The target is a phosphopantetheine-binding protein from Hyphomicrobiales, or possibly one domain of it.

Target sequence: MTENPKDKAKLVDEIIEVIAAEGMIDRSKVTPDATIESLDLKSVDIVMILTALEEKFNVYIPMDGSLQEARDVKTLIDAIADHIVKEREKN

The site spans helices and loops, mixing nonpolar side chains with acidic ones. A 93-residue minibinder meets it through the binder's first and third helices.

Starting binder: PPDPNESPEERERRVERAERQLMSVARRLIRAVVRAMARARAAGDDSEGSKQRIRELIESKWRRVLIAAGGDPALGKSVAFLQAAFQNLRDAA

Backbone model:
Amino acid sequence: MTENPKDKAKLVDEIIEVIAAEGMIDRSKVTPDATIESLDLKSVDIVMILTALEEKFNVYIPMDGSLQEARDVKTLIDAIADHIVKEREKN
Amino acid sequence: PPDPNESPEERERRVERAERQLMSVARRLIRAVVRAMARARAAGDDSEGSKQRIRELIESKWRRVLIAAGGDPALGKSVAFLQAAFQNLRDAA
Repeated sequence: MTENPKDKAKLVDEIIEVIAAEGMIDRSKVTPDATIESLDLKSVDIVMILTALEEKFNVYIPMDGSLQEARDVKTLIDAIADHIVKEREKN
Repeated sequence: PPDPNESPEERERRVERAERQLMSVARRLIRAVVRAMARARAAGDDSEGSKQRIRELIESKWRRVLIAAGGDPALGKSVAFLQAAFQNLRDAA
């Protein structure tokens, strides 16, 4: 499968905006090298972020696999983005 | 109770459905608590009566999460994650 990098980059940016808004984090601190711990993202914050993303993208985002194992922001974002792309292909 | 003749593939599908249902229920329950806390904050209501009602709401919603999980060990990681989320709510209340 070949993905357009600009389309994924735009999706990633939108996900970062939601993470920053829901986590009440300065957008500039949500970098690929940041960790869930360094941003002080608690479990309830993750739930609220996922809920906001589900509303924004009209998809369900399961707490399984890569999401449960994510320790850094890049892994979390990639898992969310990959899931959203997969759900859009079903529609 | 699960069918004792359930195949591994049937079990996997059942567990996936159960996890999805648990997380969907839990997200709504957590959202309800967060909204109740936000409404109290917006109203400037920091009375002990309001705080106690929020604590009772948190425990009531947590009990419903446990009921939805039904003690299914296949849902253990999801329950542990939700337990941490509800602890965050207790700490914030």

Every structure and every effect on binding described here comes from computation rather than experiment. Each mutant is made from the running best, initially the starting binder, and compared with it. Edits always name binder residues.

## I30→K

In helix 1, binder I30 rests against target V47. What happens with I30→K?

The mutant scores far below the running best and yields no reliable pose. A likely reason is that lysine brings a charge to a nonpolar spot, where shedding its water is costly.

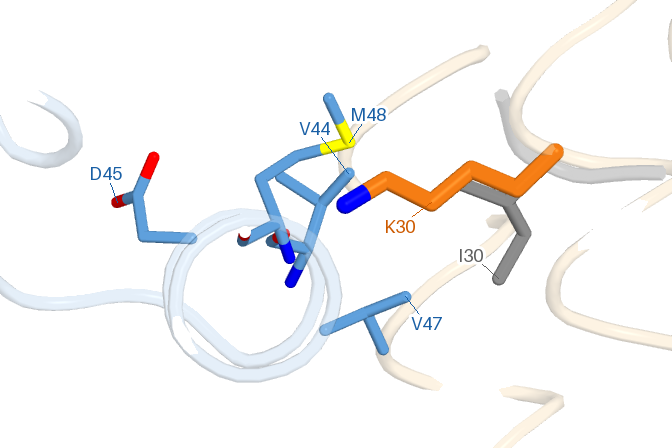
I30→K overlaid on the earlier pose, with the old side chain gray, the new one orange, and target V44, V47 and M48 blue. Only one of the repeated predictions is pictured each time, with dashes for its possible hydrogen bonds; some don't hold up in repeat predictions, and the text doesn't count them.

## E19→F

Binder E19, in helix 1, only grazes target Y60 and M63. How does an aromatic ring fare here, in E19→F?

It is predicted to weaken binding. The mutant cannot be placed with confidence, so there are no new contacts to explain why.

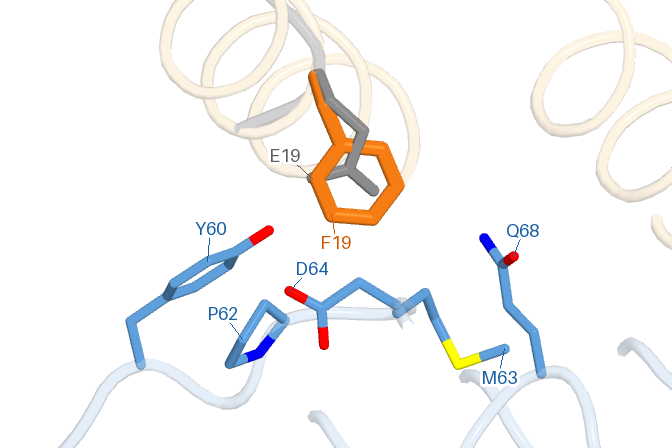
E19→F overlaid on the earlier pose, near target Y60, P62 and M63.

## F81→Q

From helix 3, binder F81 lies against target S43, I46 and M63. What does F81→Q do?

The edit is predicted to destabilize the complex greatly, and no dependable pose emerges. Polar glutamine probably cannot replace the ring's broad nonpolar surface.

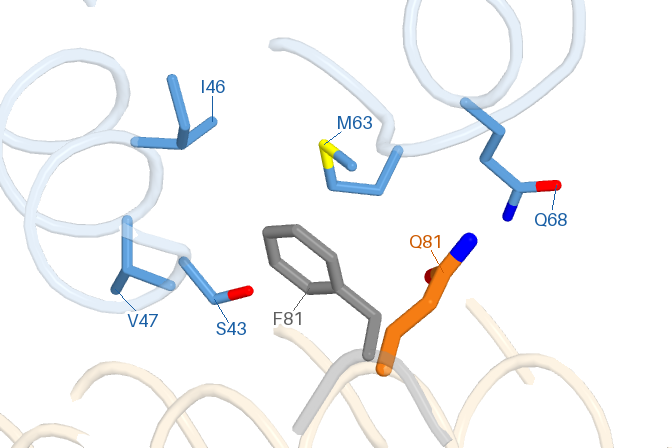
F81→Q overlaid on the earlier pose, near target S43, I46 and M63.

## L29→S + V34→R

In helix 1, binder L29 has no lasting target contact, while V34 touches target M48. What follows from L29→S + V34→R?

The pair scores far above the starting binder and becomes the running best. Binder S29 still makes no steady contact, but R34 forms a salt bridge with target D45. The pose also shifts: binder E16 and E19 settle against target Y60, with E19 hydrogen-bonding to it, while binder R27 leaves target V47, L50 and E54. The new charge pair and the repositioning may both help, though this mutant cannot separate the two edits.

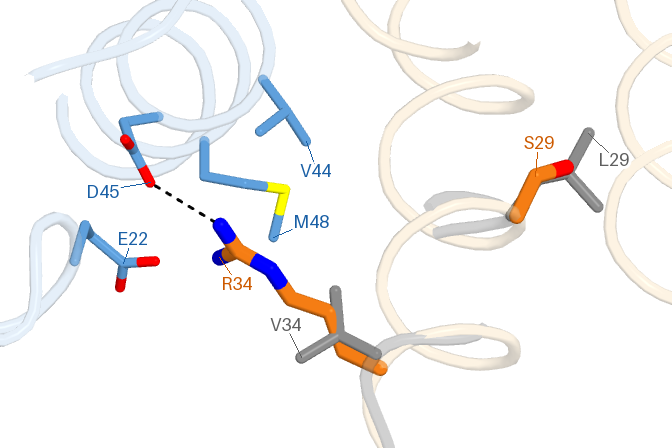
L29→S + V34→R, with the old binder overlaid on the new pose, near target E22, D45 and M48.

## N88→S

Binder N88, in helix 3, touches target K42 and V44 and hydrogen-bonds to the backbone of S43 and V44. What does shortening it with N88→S do?

Binding is predicted to weaken. Serine keeps only the contact with target V44, and binder F81 loses target S43. Serine is probably too short to reach the backbone as asparagine does.

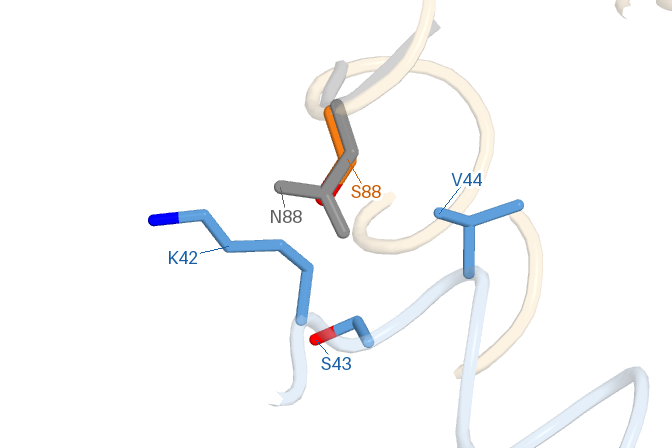
N88→S beside target K42, S43 and V44.

## R27→L + A85→V

Binder R27, in helix 1, now lies along target M48, T51 and A52, hydrogen-bonds to T51 and the M48 backbone, and forms a salt bridge with E55. Binder A85, in helix 3, meets target S43 and V44. How does R27→L + A85→V compare?

It scores far below the running best, with no trustworthy pose. Leucine cannot make arginine's polar bonds, and valine may crowd a snug spot; either could be responsible.

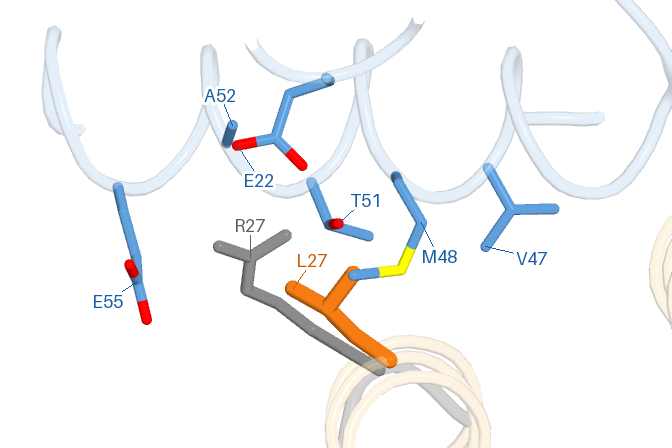
R27→L overlaid on the earlier pose, near target M48, T51 and E55.

## F81→V + L89→F

Binder F81 now reaches target S43, I46, V47, M63 and Q68, and binder L89, further along helix 3, touches target V44. What comes of F81→V + L89→F?

The combination is predicted to destabilize the complex. Binder V81 retains only target Q68, binder F89 still meets target V44, and binder M23 loses target V47. Lost packing at position 81 is a plausible cause, although neither edit is tested alone.

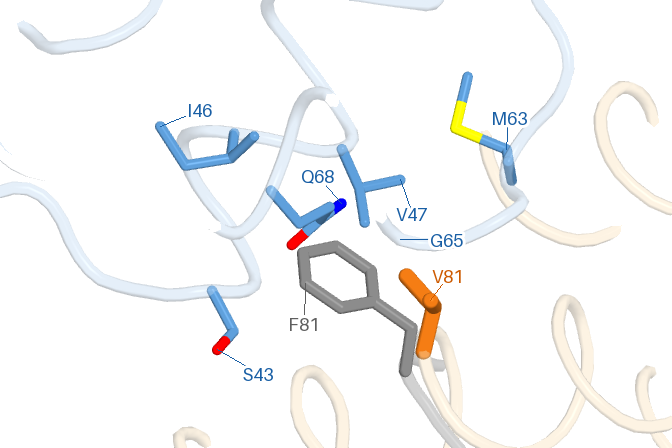
F81→V among target S43, I46, V47, M63 and Q68.

## R34→V

Binder R34 holds a salt bridge with target D45. What happens when R34→V restores the original residue, leaving binder S29 in place?

This mutant scores below the running best. Valine finds no steady partner, and binder E16 and E19 no longer nestle against target Y60. Salt bridges return from binder R27 to target E54 and from binder R31 to target E55, but apparently do not compensate. Arginine thus seems to account for at least part of the earlier gain.

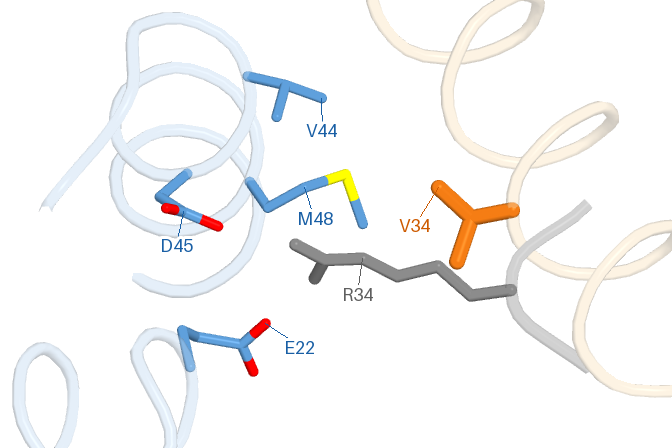
R34→V near target E22, D45 and M48.

## M23→H

In helix 1, binder M23 sits against target V47, T51 and M63. What does a polar ring do here, in M23→H?

It is predicted to strengthen binding, and the mutant becomes the running best. Histidine touches target E54, Y60 and M63 and hydrogen-bonds to E54. The ring probably suits this border between nonpolar and acidic surface, enough to outweigh binder E19 losing its hydrogen bonds to target Y60 and the M63 backbone.

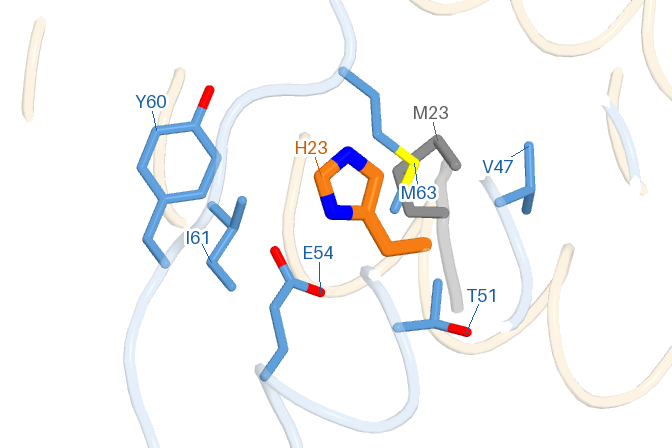
M23→H among target E54, Y60 and M63.

## H23→P + R34→F

Binder H23 engages target E54, Y60 and M63, while binder R34 now only brushes target E22, M24 and M48. Where does H23→P + R34→F land?

It scores about level with the running best and is not kept. Proline touches target E54 and M63 without the hydrogen bond, and phenylalanine skims target V44 and M48. Since proline also tends to disrupt helices, the tie is not readily explained by these contacts.

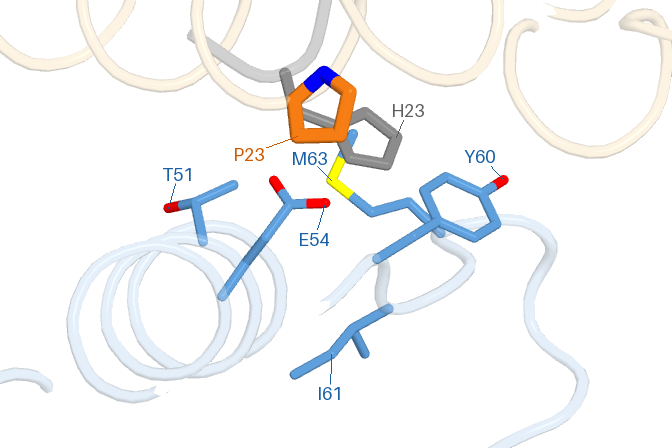
H23→P near target E54, Y60 and M63.

## R34→V alongside H23

With binder H23 in place, R34 makes just those glancing contacts with target E22, M24 and M48. What does R34→V do in this setting?

The edit is predicted to weaken binding sharply. Valine again has no stable contact. Binder H23 loses target E54, and binder R27 loses its bond to the target M48 backbone, although binder R31 gains a salt bridge with target E55. Position 34 may act indirectly, by influencing how helix 1 sits.

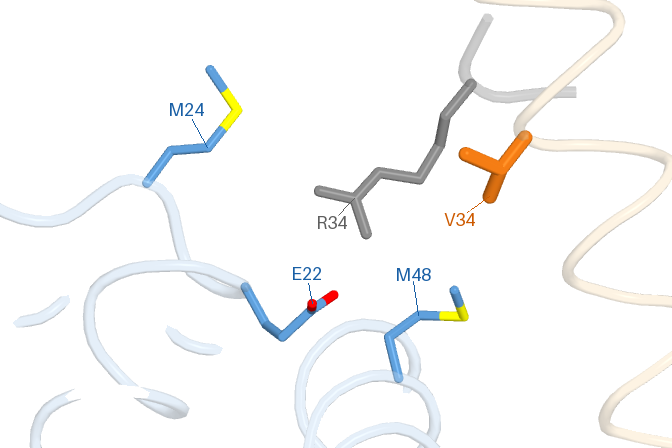
R34→V near target E22, M24 and M48.

## I30→M + F81→G

Binder I30 covers target V44, V47 and M48, while binder F81 spans target S43, I46, V47, M63 and Q68. How does I30→M + F81→G fare?

It scores far below the running best. Methionine keeps isoleucine's partners, but glycine hardly reaches target V47 and M63. Removing the ring is the likelier cause, in line with the other edits at position 81, though methionine may contribute.

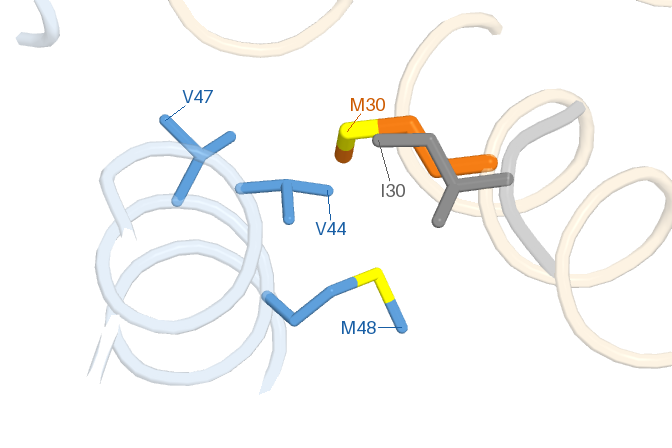
I30→M against target V44, V47 and M48.

## E19→W + R27→T

Binder E19 touches target Y60. Binder R27 lies across target M48, T51 and A52, making hydrogen bonds there and salt bridges with E22 and E55. What is the effect of E19→W + R27→T?

The pair is predicted to destabilize the complex severely. Tryptophan meets target Y60 and P62, while threonine merely touches target M48 and T51. Losing arginine's polar network is a likely cost, but tryptophan may share the blame, since phenylalanine at position 19 also scores poorly.

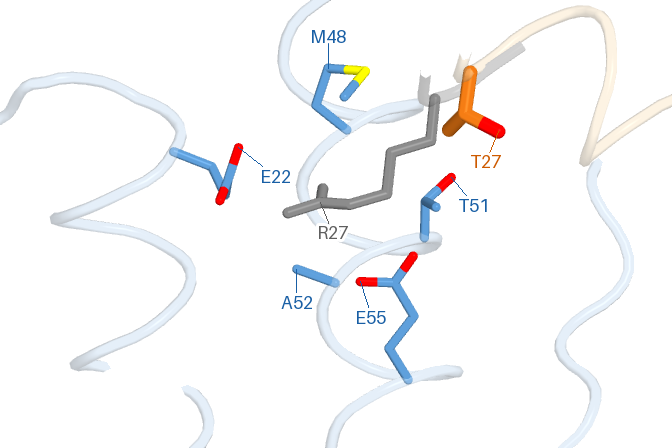
R27→T near target E22, M48, T51 and E55.

## S78→M + L82→I

In helix 3, binder S78 lightly contacts target M63 and D64, and binder L82 leans on target V47. What does S78→M + L82→I bring?

The mutant scores far below the running best. Methionine only grazes target M63, and isoleucine contacts M63 instead of V47. Binder H23 and R27 also lose contacts, suggesting that one or both edits disturb the seating of helix 1.

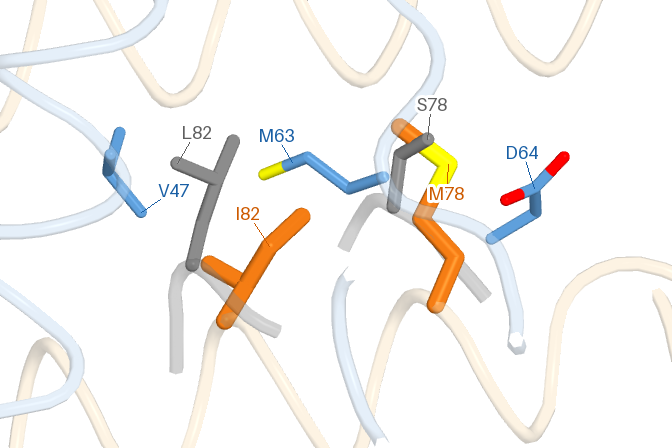
S78→M + L82→I near target V47, M63 and D64.

## E16→Q

Binder E16, in helix 1, rests on target Y60, close to the like-charged target E87. What happens when E16→Q removes its charge?

Predicted binding is essentially unchanged, and the running best stays. Glutamine still meets target Y60, so any repulsion relieved is probably minor.

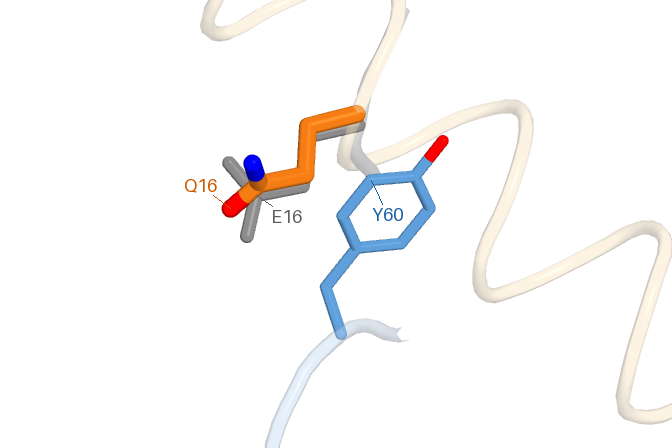
E16→Q beside target Y60.

## K77→P + N88→D

In helix 3, binder K77 touches target D64, while binder N88 contacts target K42 and V44 and bonds to the S43 and V44 backbone. How does K77→P + N88→D compare?

It scores about the same and is not carried forward. Both positions keep their contacts, backbone hydrogen bonds included. Aspartate matches asparagine in length, which probably lets it reach where serine cannot.

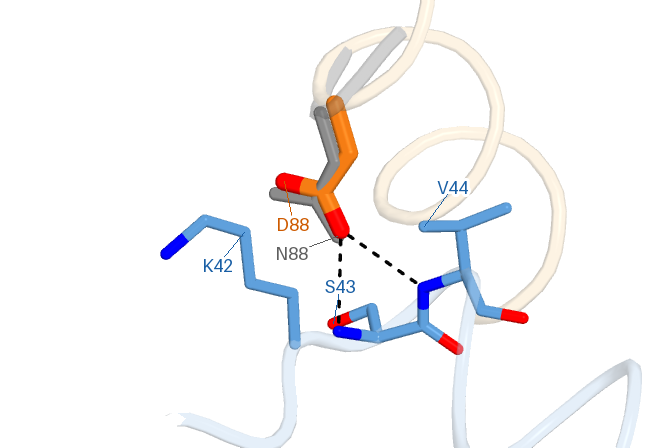
N88→D beside target K42, S43 and V44.

## E16→V

Binder E16 still lies against target Y60, near target E87. What does a small nonpolar side chain do, in E16→V?

The complex is predicted to be about as stable as before, and the edit is not kept. Valine also touches target Y60, suggesting that this contact tolerates varied chemistry.

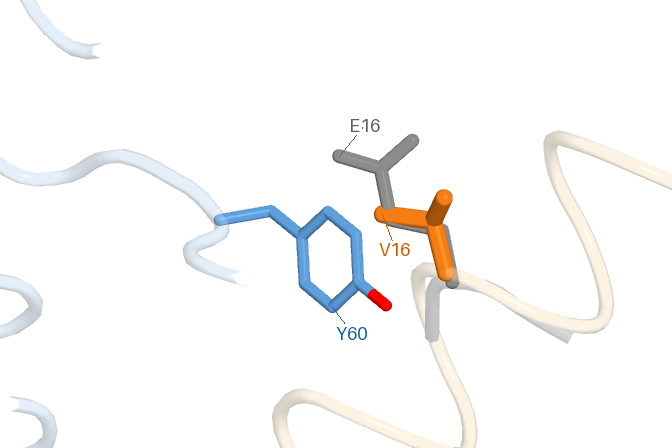
E16→V beside target Y60.

## What the predictions favor

The best design overall carries M23→H + L29→S + V34→R. It scores far above the starting binder, and its interface is predicted with confidence.

Final binder: PPDPNESPEERERRVERAERQLHSVARRSIRAVRRAMARARAAGDDSEGSKQRIRELIESKWRRVLIAAGGDPALGKSVAFLQAAFQNLRDAA

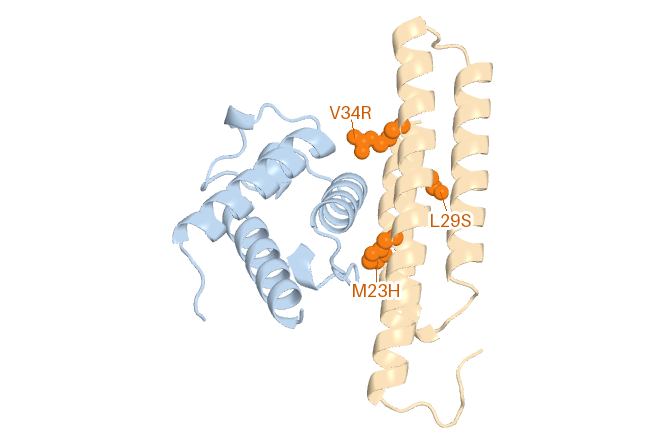
The final complex, with the target pale blue, the binder pale orange and the side chains changed from the start as orange spheres.

The predictions favor a nonpolar center, with binder I30 over target V44, V47 and M48, and the large ring of binder F81 against target I46, V47 and M63. Binder L82, A85 and L89 extend this packing.

Around it, they favor polar side chains of suitable reach. Binder R27 links target E22 and E55, and histidine at binder position 23 improves on methionine, probably by reaching target E54. Binder position 88 suits asparagine, and apparently aspartate, for bonding to the target backbone. At binder position 34, arginine is preferred to valine even when its direct contacts are faint, although a mutant pairing phenylalanine there with proline at 23 scores comparably. Binder position 16 is permissive.

The predictions argue against lysine at binder position 30, phenylalanine at 19, serine at 88 and smaller or polar replacements for F81. They also caution against replacing binder R27 or altering S78 and L82 together, though that evidence comes only from paired edits.